The target is a co-chaperone DjlA N-terminal domain-containing protein from Alphaproteobacteria.

Target sequence: MPDRTTLSPEDALVAIMVAVSVSDEAIQTSELVKIHGLVNNLPVFADYDADHLKTMATLVFDLFEEEDGLDALFGLVEQALPDRLYETAYALACDVAAADGRLDQIELRFLMELRYALDIDRLAAAAIERGARARHMTL

Starting minibinder: NSASNLSSPQKRLYLIIVILIVKKARKRIRRAGGKLSPEERKEIKREVEKAFDEAEKEIKKLE

Predicted structure:
């Protein structure tokens, strides 16, 4: 088995959300708002095992330090998720990226690569992105 | 053995700390600009994994 990691669908969603959260290297107040929004609004984290979270965070760390690691991560996610959840994964990634009301260039690049890897229709992706932006708009 | 069981609020705090640990380690590696040996990279990974464990222990004390 070339890939020793087998992901459950829940693991795949967590790994994507961790990956988008750590995709830039900033540790500032706005990033803490993004992480808090992720944690508080995603029920999967409420019941997720801490040992599985450690494993997913370690996997993401390892893959980001490899040249083709992001492609490898997206391959694991594609295999783990049934096709009907690809847009769900994209929507969760968009919500995490937009949690402070803004999308930076690193996060936009991440979302573009994810869309391509999961073969998400361009019109569907645009609708999901707009919805995420609308949910996180401030007055 | 249920030593690793965390409440839902504790799991949420742990996720925050885990993400911050990973971001700090990535920043350290990127600031080195490719000057880290494979051994130094392995040491940083061990530090990350140790930090995950320490954070879990500290969060359990908040019960």

All structures and binding outcomes here are computed predictions, not measurements.

## Design 1: Leu20

Changing leucine 20 to isoleucine in the binder's first helix is predicted to be tolerated, with no clear gain or loss. Leucine rests against the target's Leu32, and isoleucine keeps that contact while also reaching Ile27. The two equally sized hydrophobic side chains seem to suit this patch similarly. The starting design remains the incumbent, the best so far and the base for the next replacement.

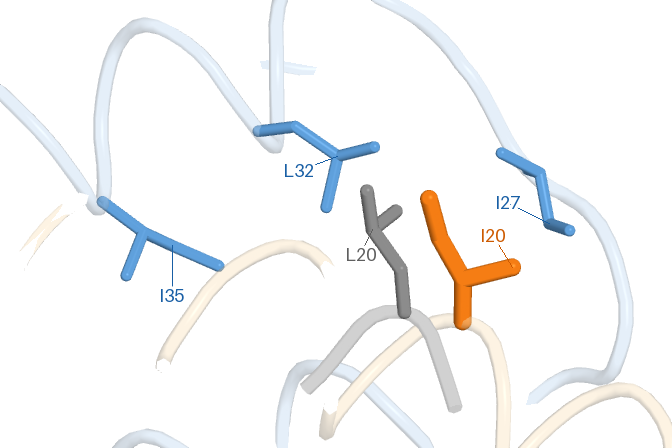
Leucine 20 to isoleucine beside target Ile27, Leu32 and Ile35, with the old side chain gray, the new one orange and target residues blue. These views use one predicted model apiece and draw its polar contacts as dashes; only those that persist from model to model count as bonds in the text.

## Design 2: Arg26 and Asp53

Arginine 26 to lysine, together with aspartate 53 to tryptophan, is expected to reduce affinity. Lysine keeps arginine's hydrogen bonds to the target backbone at Val22 and Ser23 and its contact with Phe64, but trades Phe61 for Glu25. On the binder's second helix, tryptophan gives up a salt bridge to the target's Lys54 and finds no lasting partner. Either loss could matter, and neither replacement is kept.

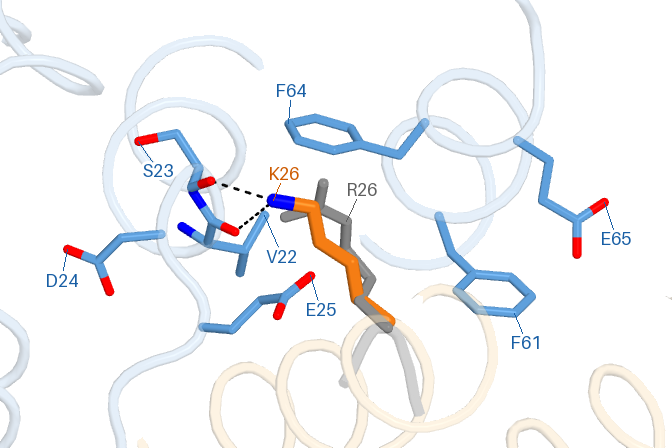
Arginine 26 to lysine near target Val22, Ser23, Glu25, Phe61 and Phe64.

## Design 3: Tyr14

With tyrosine 14 changed to glutamate, the binder is predicted to bind much more weakly. The tyrosine, in the first helix, lies against the target's Ala50 and Leu53. The new complex is too uncertain to interpret, but a charged carboxylate is plausibly a poor substitute for a ring on this nonpolar surface. Tyrosine stays.

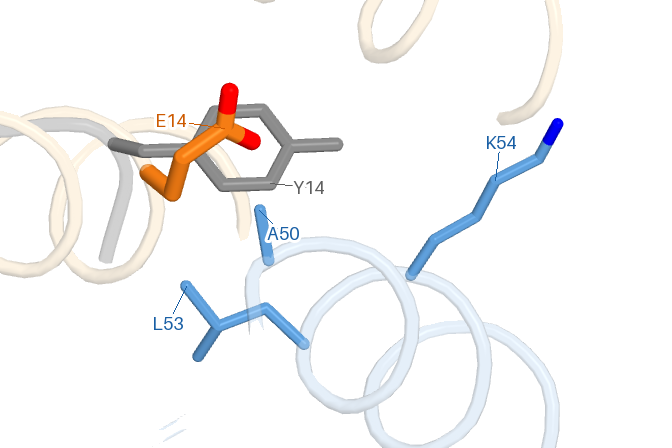
Tyrosine 14 to glutamate beside target Ala50, Leu53 and Lys54.

## Design 4: Lys45

Replacing lysine 45 with leucine is predicted to be severely damaging. From the second helix, lysine touches the target's Phe61 and Asp62 and forms a salt bridge with the latter. No reliable binding arrangement emerges for leucine. It is shorter and cannot pair with an acid, which may be why it fares badly. The incumbent stands.

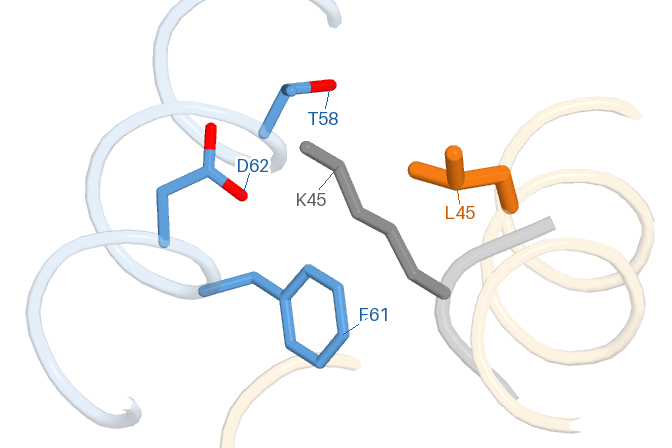
Lysine 45 to leucine near target Thr58, Phe61 and Asp62.

## Design 5: Arg26 and Glu49

Arginine 26 to leucine, paired with glutamate 49 to leucine, is expected to enhance affinity. Leu26 gives up arginine's hydrogen bonds and nestles among the target's Val22, Phe61 and Phe64. On the second helix, Leu49 settles against the target's Thr58, which glutamate only grazed.

Salt bridges from binder Arg30 to target Glu25 and from binder Arg41 to target Glu65 disappear, so better hydrophobic packing may outweigh them. The credit cannot be divided between the leucines, and both enter the new incumbent.

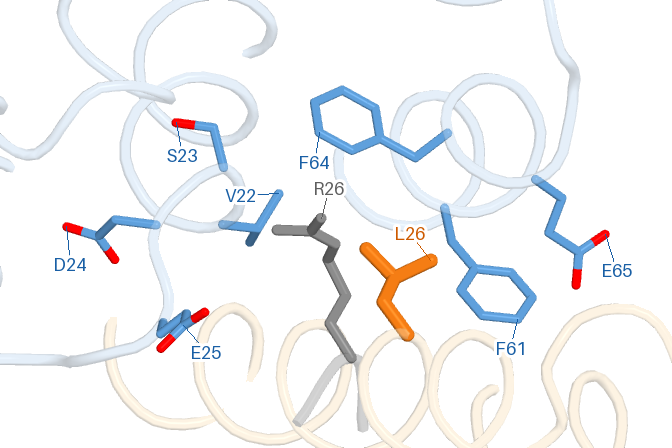
Arginine 26 to leucine near target Val22, Ser23, Phe61 and Phe64.

## Design 6: Tyr14 and Leu20

A design combining tyrosine 14 to glutamine with leucine 20 to valine is predicted to bind far worse. In the incumbent, Tyr14 leans on the target's Leu53 and Lys54, and Leu20 on its Ile27. Glutamine only skims its patch, while valine just brushes the target's Ile35. The salt bridge from binder Lys23 to target Asp24 also goes. Both smaller side chains probably cover too little surface, and neither is kept.

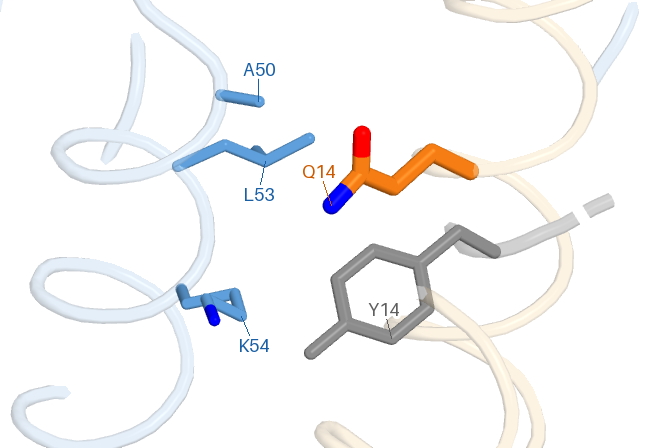
Tyrosine 14 to glutamine beside target Ala50, Leu53 and Lys54.

## Design 7: Leu26 and Lys27

Changing leucine 26 to alanine and lysine 27 to arginine is expected to reduce affinity sharply. Alanine still touches the target's Phe64 but loses Val22 and Phe61. Arginine, where lysine had no steady partner, hydrogen-bonds to the backbone of the target's Glu25 and touches its Ile27. The salt bridges from binder Arg30 and Arg41 return too.

These gains apparently cannot offset the lost packing, which extends to binder Ile19 and Leu20. The incumbent is unchanged.

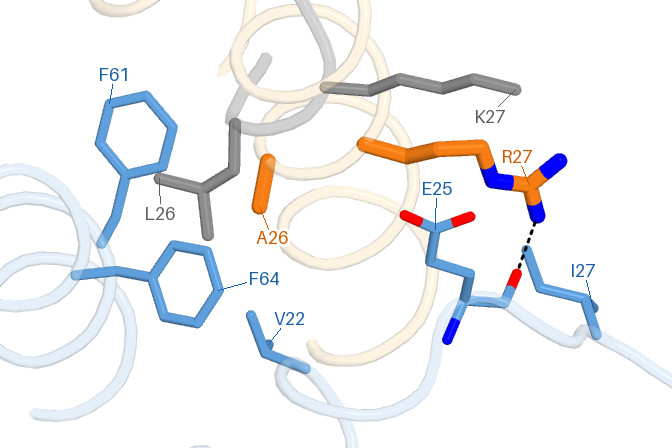
Leucine 26 to alanine and lysine 27 to arginine near target Val22, Glu25, Ile27, Phe61 and Phe64.

## Design 8: Ile19 and Ile29

Isoleucine 19 to alanine, made alongside isoleucine 29 to histidine, is predicted to be very damaging. Both sit in the first helix, where Ile19 meets the target's Ser21 and Ile35, and Ile29 meets its Phe61 and Glu65. The variant cannot be placed on the target with confidence. Lost bulk at one site or added polarity at the other could be responsible, and both isoleucines stay.

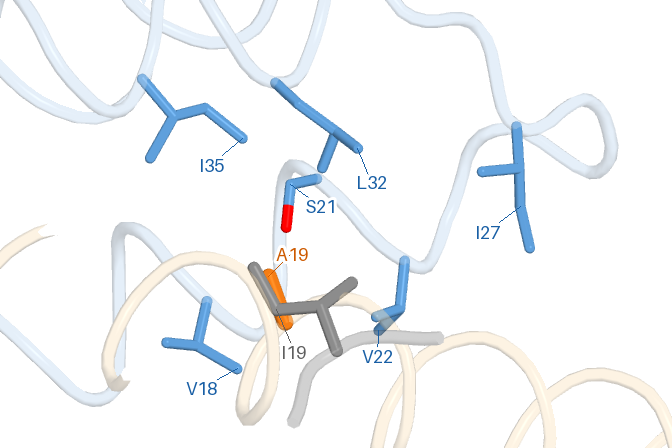
Isoleucine 19 to alanine among target Val18, Ser21, Val22, Leu32 and Ile35.

## Design 9: Ala25 and Phe52

With alanine 25 changed to glycine and phenylalanine 52 to tryptophan, the binder is predicted to bind much worse. Ala25, in the first helix, touches the target's Phe61, while Phe52, in the second, covers its Lys54, Ala57 and Thr58. The new complex is unresolved. Glycine removes a methyl group and tends to loosen helices, and tryptophan may be too large, but their effects cannot be separated. Neither carries forward.

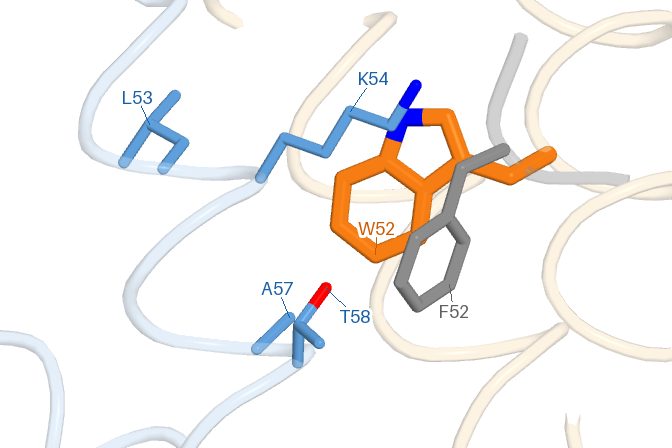
Phenylalanine 52 to tryptophan beside target Leu53, Lys54, Ala57 and Thr58.

## Design 10: Ala25

Alanine 25 to valine is expected to reduce affinity greatly. Alanine's methyl group sits against the target's Phe61, and the valine variant yields no trustworthy complex. Branching so near the backbone may crowd the ring, and valine also suits a helix less well. Alanine is retained.

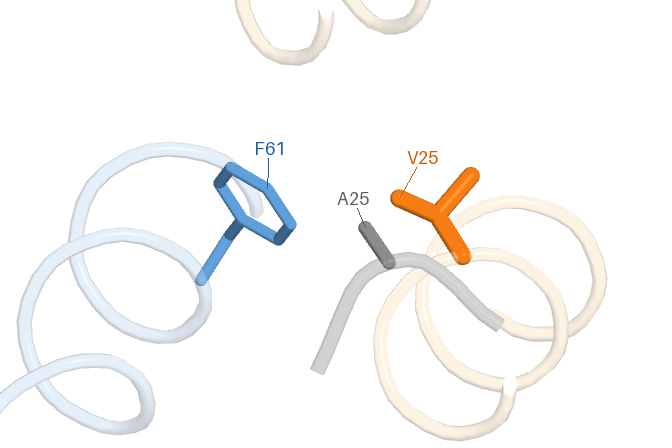
Alanine 25 to valine next to target Phe61.

## Design 11: Lys23

When lysine 23 becomes valine, the binder is predicted to bind more weakly. From the first helix, lysine hydrogen-bonds to the target backbone at Ser21 and Ala26 and forms a salt bridge with Asp24. Valine offers only packing, against the target's Val18, Ser21 and Val22.

The binder shifts, gaining contacts near its N-terminus but losing some made by its Ile19, Leu20 and Val22. The lysine probably helps fix its position, and it stays.

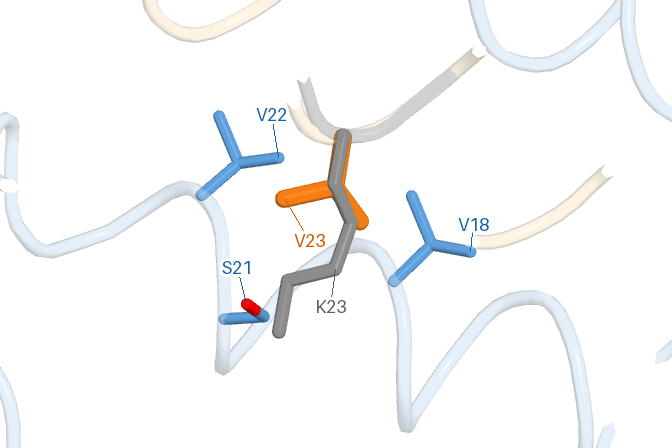
Lysine 23 to valine near target Val18, Ser21 and Val22, with the old binder overlaid on the new pose.

## Design 12: Ala25

Replacing alanine 25 with isoleucine is predicted to be highly damaging. As with valine, there is no dependable model to show what becomes of the contact with the target's Phe61. Together with the glycine design, this suggests a snug, helical site that suits a single methyl group. The incumbent holds.

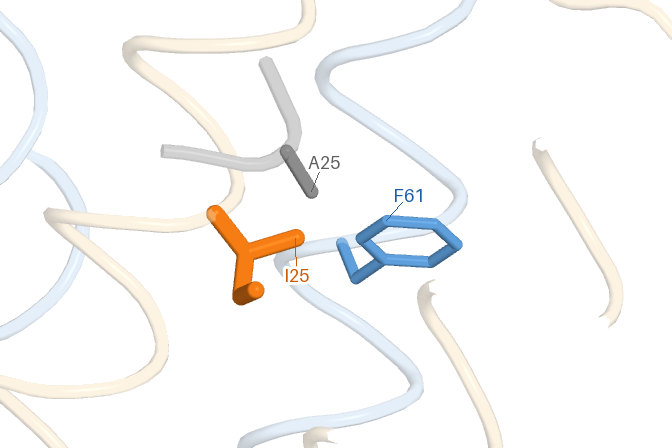
Alanine 25 to isoleucine next to target Phe61.

## Design 13: Tyr14

Tyrosine 14 to arginine yields a design predicted to bind far more weakly. The ring that lay against the target's Leu53 and Lys54 is gone, and the binder's placement becomes uncertain. Acidic, neutral polar and basic substitutes have now all fared badly, although glutamine was not tried alone. That points to the ring's broad, nonpolar face as the useful feature. Tyrosine remains.

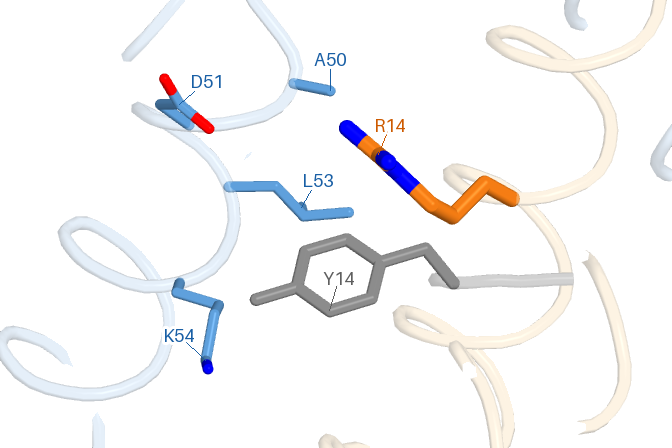
Tyrosine 14 to arginine near target Ala50, Asp51, Leu53 and Lys54.

## Design 14: Arg12

Changing arginine 12 to alanine is predicted to be advantageous. In the incumbent, this first-helix arginine makes only glancing contact with the target's His36 and Asn40, and alanine does little more than approach its Phe45. The neighboring binder Lys11, however, gains a hydrogen bond to the Phe45 backbone. Removing a long, underused side chain may let the helix seat better. This design becomes the incumbent.

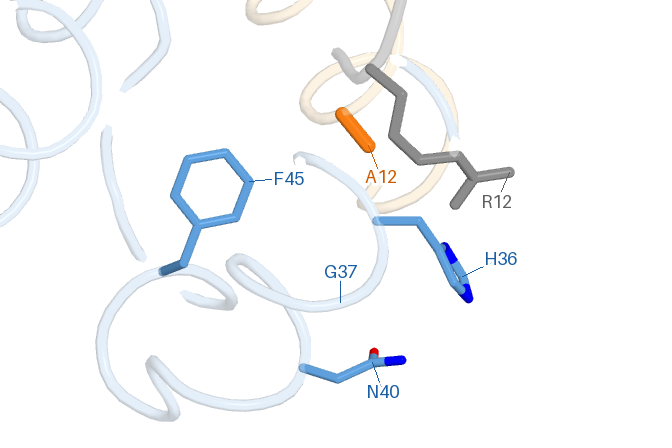
Arginine 12 to alanine near target His36, Asn40 and Phe45.

## Design 15: Leu26 and Arg41

The combination of leucine 26 to lysine and arginine 41 to histidine is predicted to bind worse. Lysine hydrogen-bonds to the backbone of the target's Val22 and keeps Phe64, but loses leucine's packing with Val22 and Phe61. On the second helix, histidine is as loosely associated with the target's Glu65 as arginine was. Position 26 is the likelier cause, since every design in which it loses Phe61 has fallen behind. Neither replacement is kept.

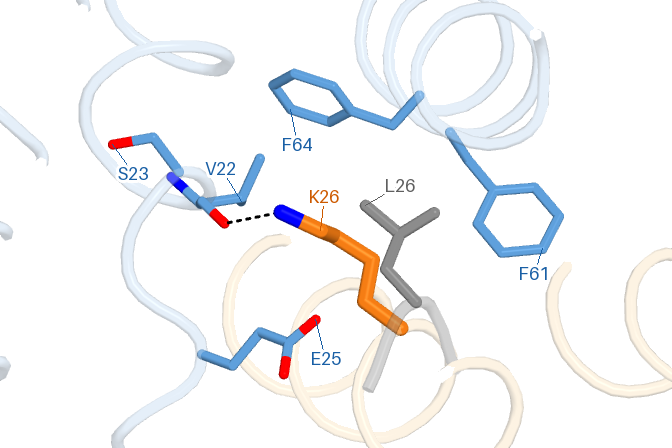
Leucine 26 to lysine near target Val22, Phe61 and Phe64.

## Design 16: Val18

With valine 18 changed to leucine, the binder is predicted to bind more tightly. Valine, in the first helix, touches the target's Ala57, and the longer leucine spans both Ala57 and Leu53, probably filling spare hydrophobic space. Nearby, binder Ser8 gains contact with target Asn40, and binder Lys11 shifts its packing from target Phe45 to Leu53. Leu18 joins the incumbent.

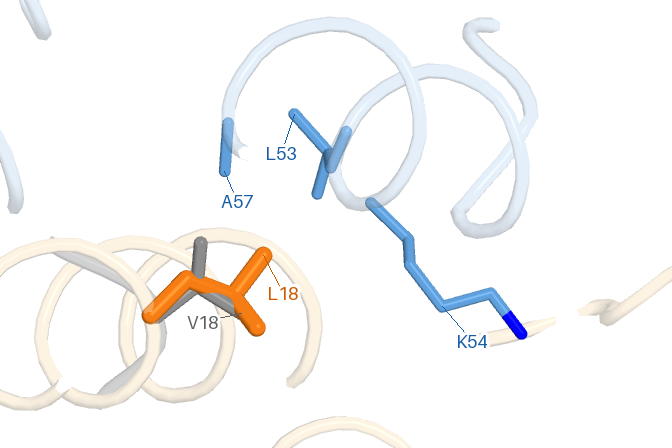
Valine 18 to leucine beside target Leu53, Lys54 and Ala57.

## Design 17: Asn1

Asparagine 1 to serine is predicted to be tolerated, leaving binding about the same. Neither side chain, at the tip of the binder's N-terminal loop, makes lasting contact with the target, which fits the neutral result. The incumbent stays.

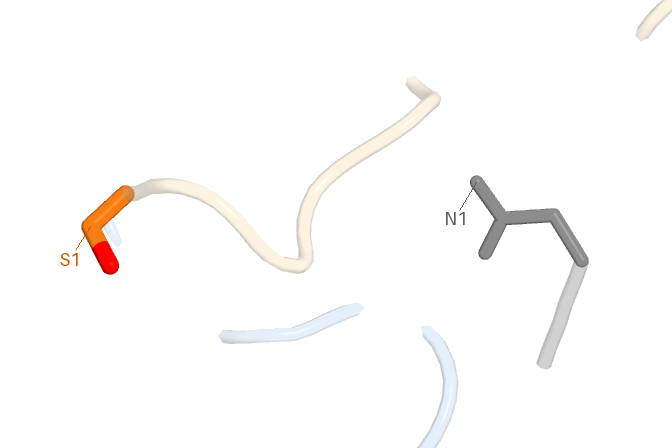
Asparagine 1 to serine, with the old binder overlaid on the new pose and no target residue close enough to draw.

## What the target wants

The best binder is design 16, carrying arginine 12 to alanine, valine 18 to leucine, arginine 26 to leucine and glutamate 49 to leucine. It is predicted to bind far better than the starting design, with a confidently modelled interface.

Final sequence: NSASNLSSPQKALYLIILILIVKKALKRIRRAGGKLSPEERKEIKREVLKAFDEAEKEIKKLE

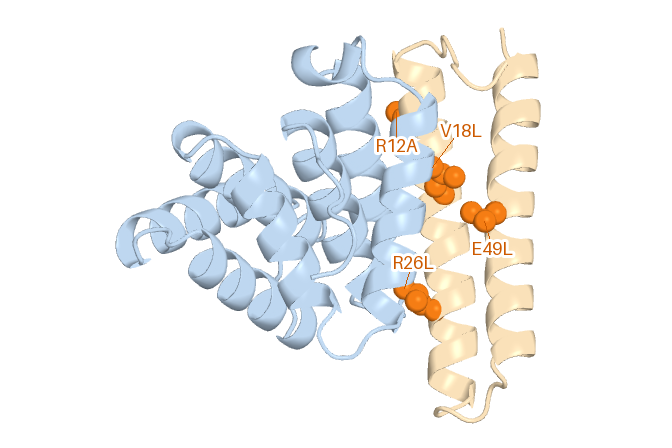
The final complex, with the target pale blue, the binder pale orange and side chains that differ from the start as orange spheres.

The predictions favor a hydrophobic face along the binder's first helix. Tyr14 and Leu18 cover the target's Leu53, while Leu15, Ile16, Ile19 and a leucine or isoleucine at 20 line the surface around its Leu32 and Ile35. The target's Phe61 is a hub, met by binder Val22, Ala25, Leu26 and Ile29. From the second helix, Phe52 covers the target's Ala57 and Thr58.

Size appears to matter site by site, with alanine favored at binder positions 12 and 25 and leucine at 18 and 26. Polar anchors complete the modelled interface: binder Lys11 and Lys23 hydrogen-bond to the target backbone, Lys45 pairs with target Asp62, and Asp53 with target Lys54.

The predictions argue against polar substitutes for binder Tyr14, branched side chains at 25, and hydrophobic replacements for Lys23 or Lys45. They also discourage giving up packing around the target's Phe61, even where hydrogen bonds or salt bridges appear in its place.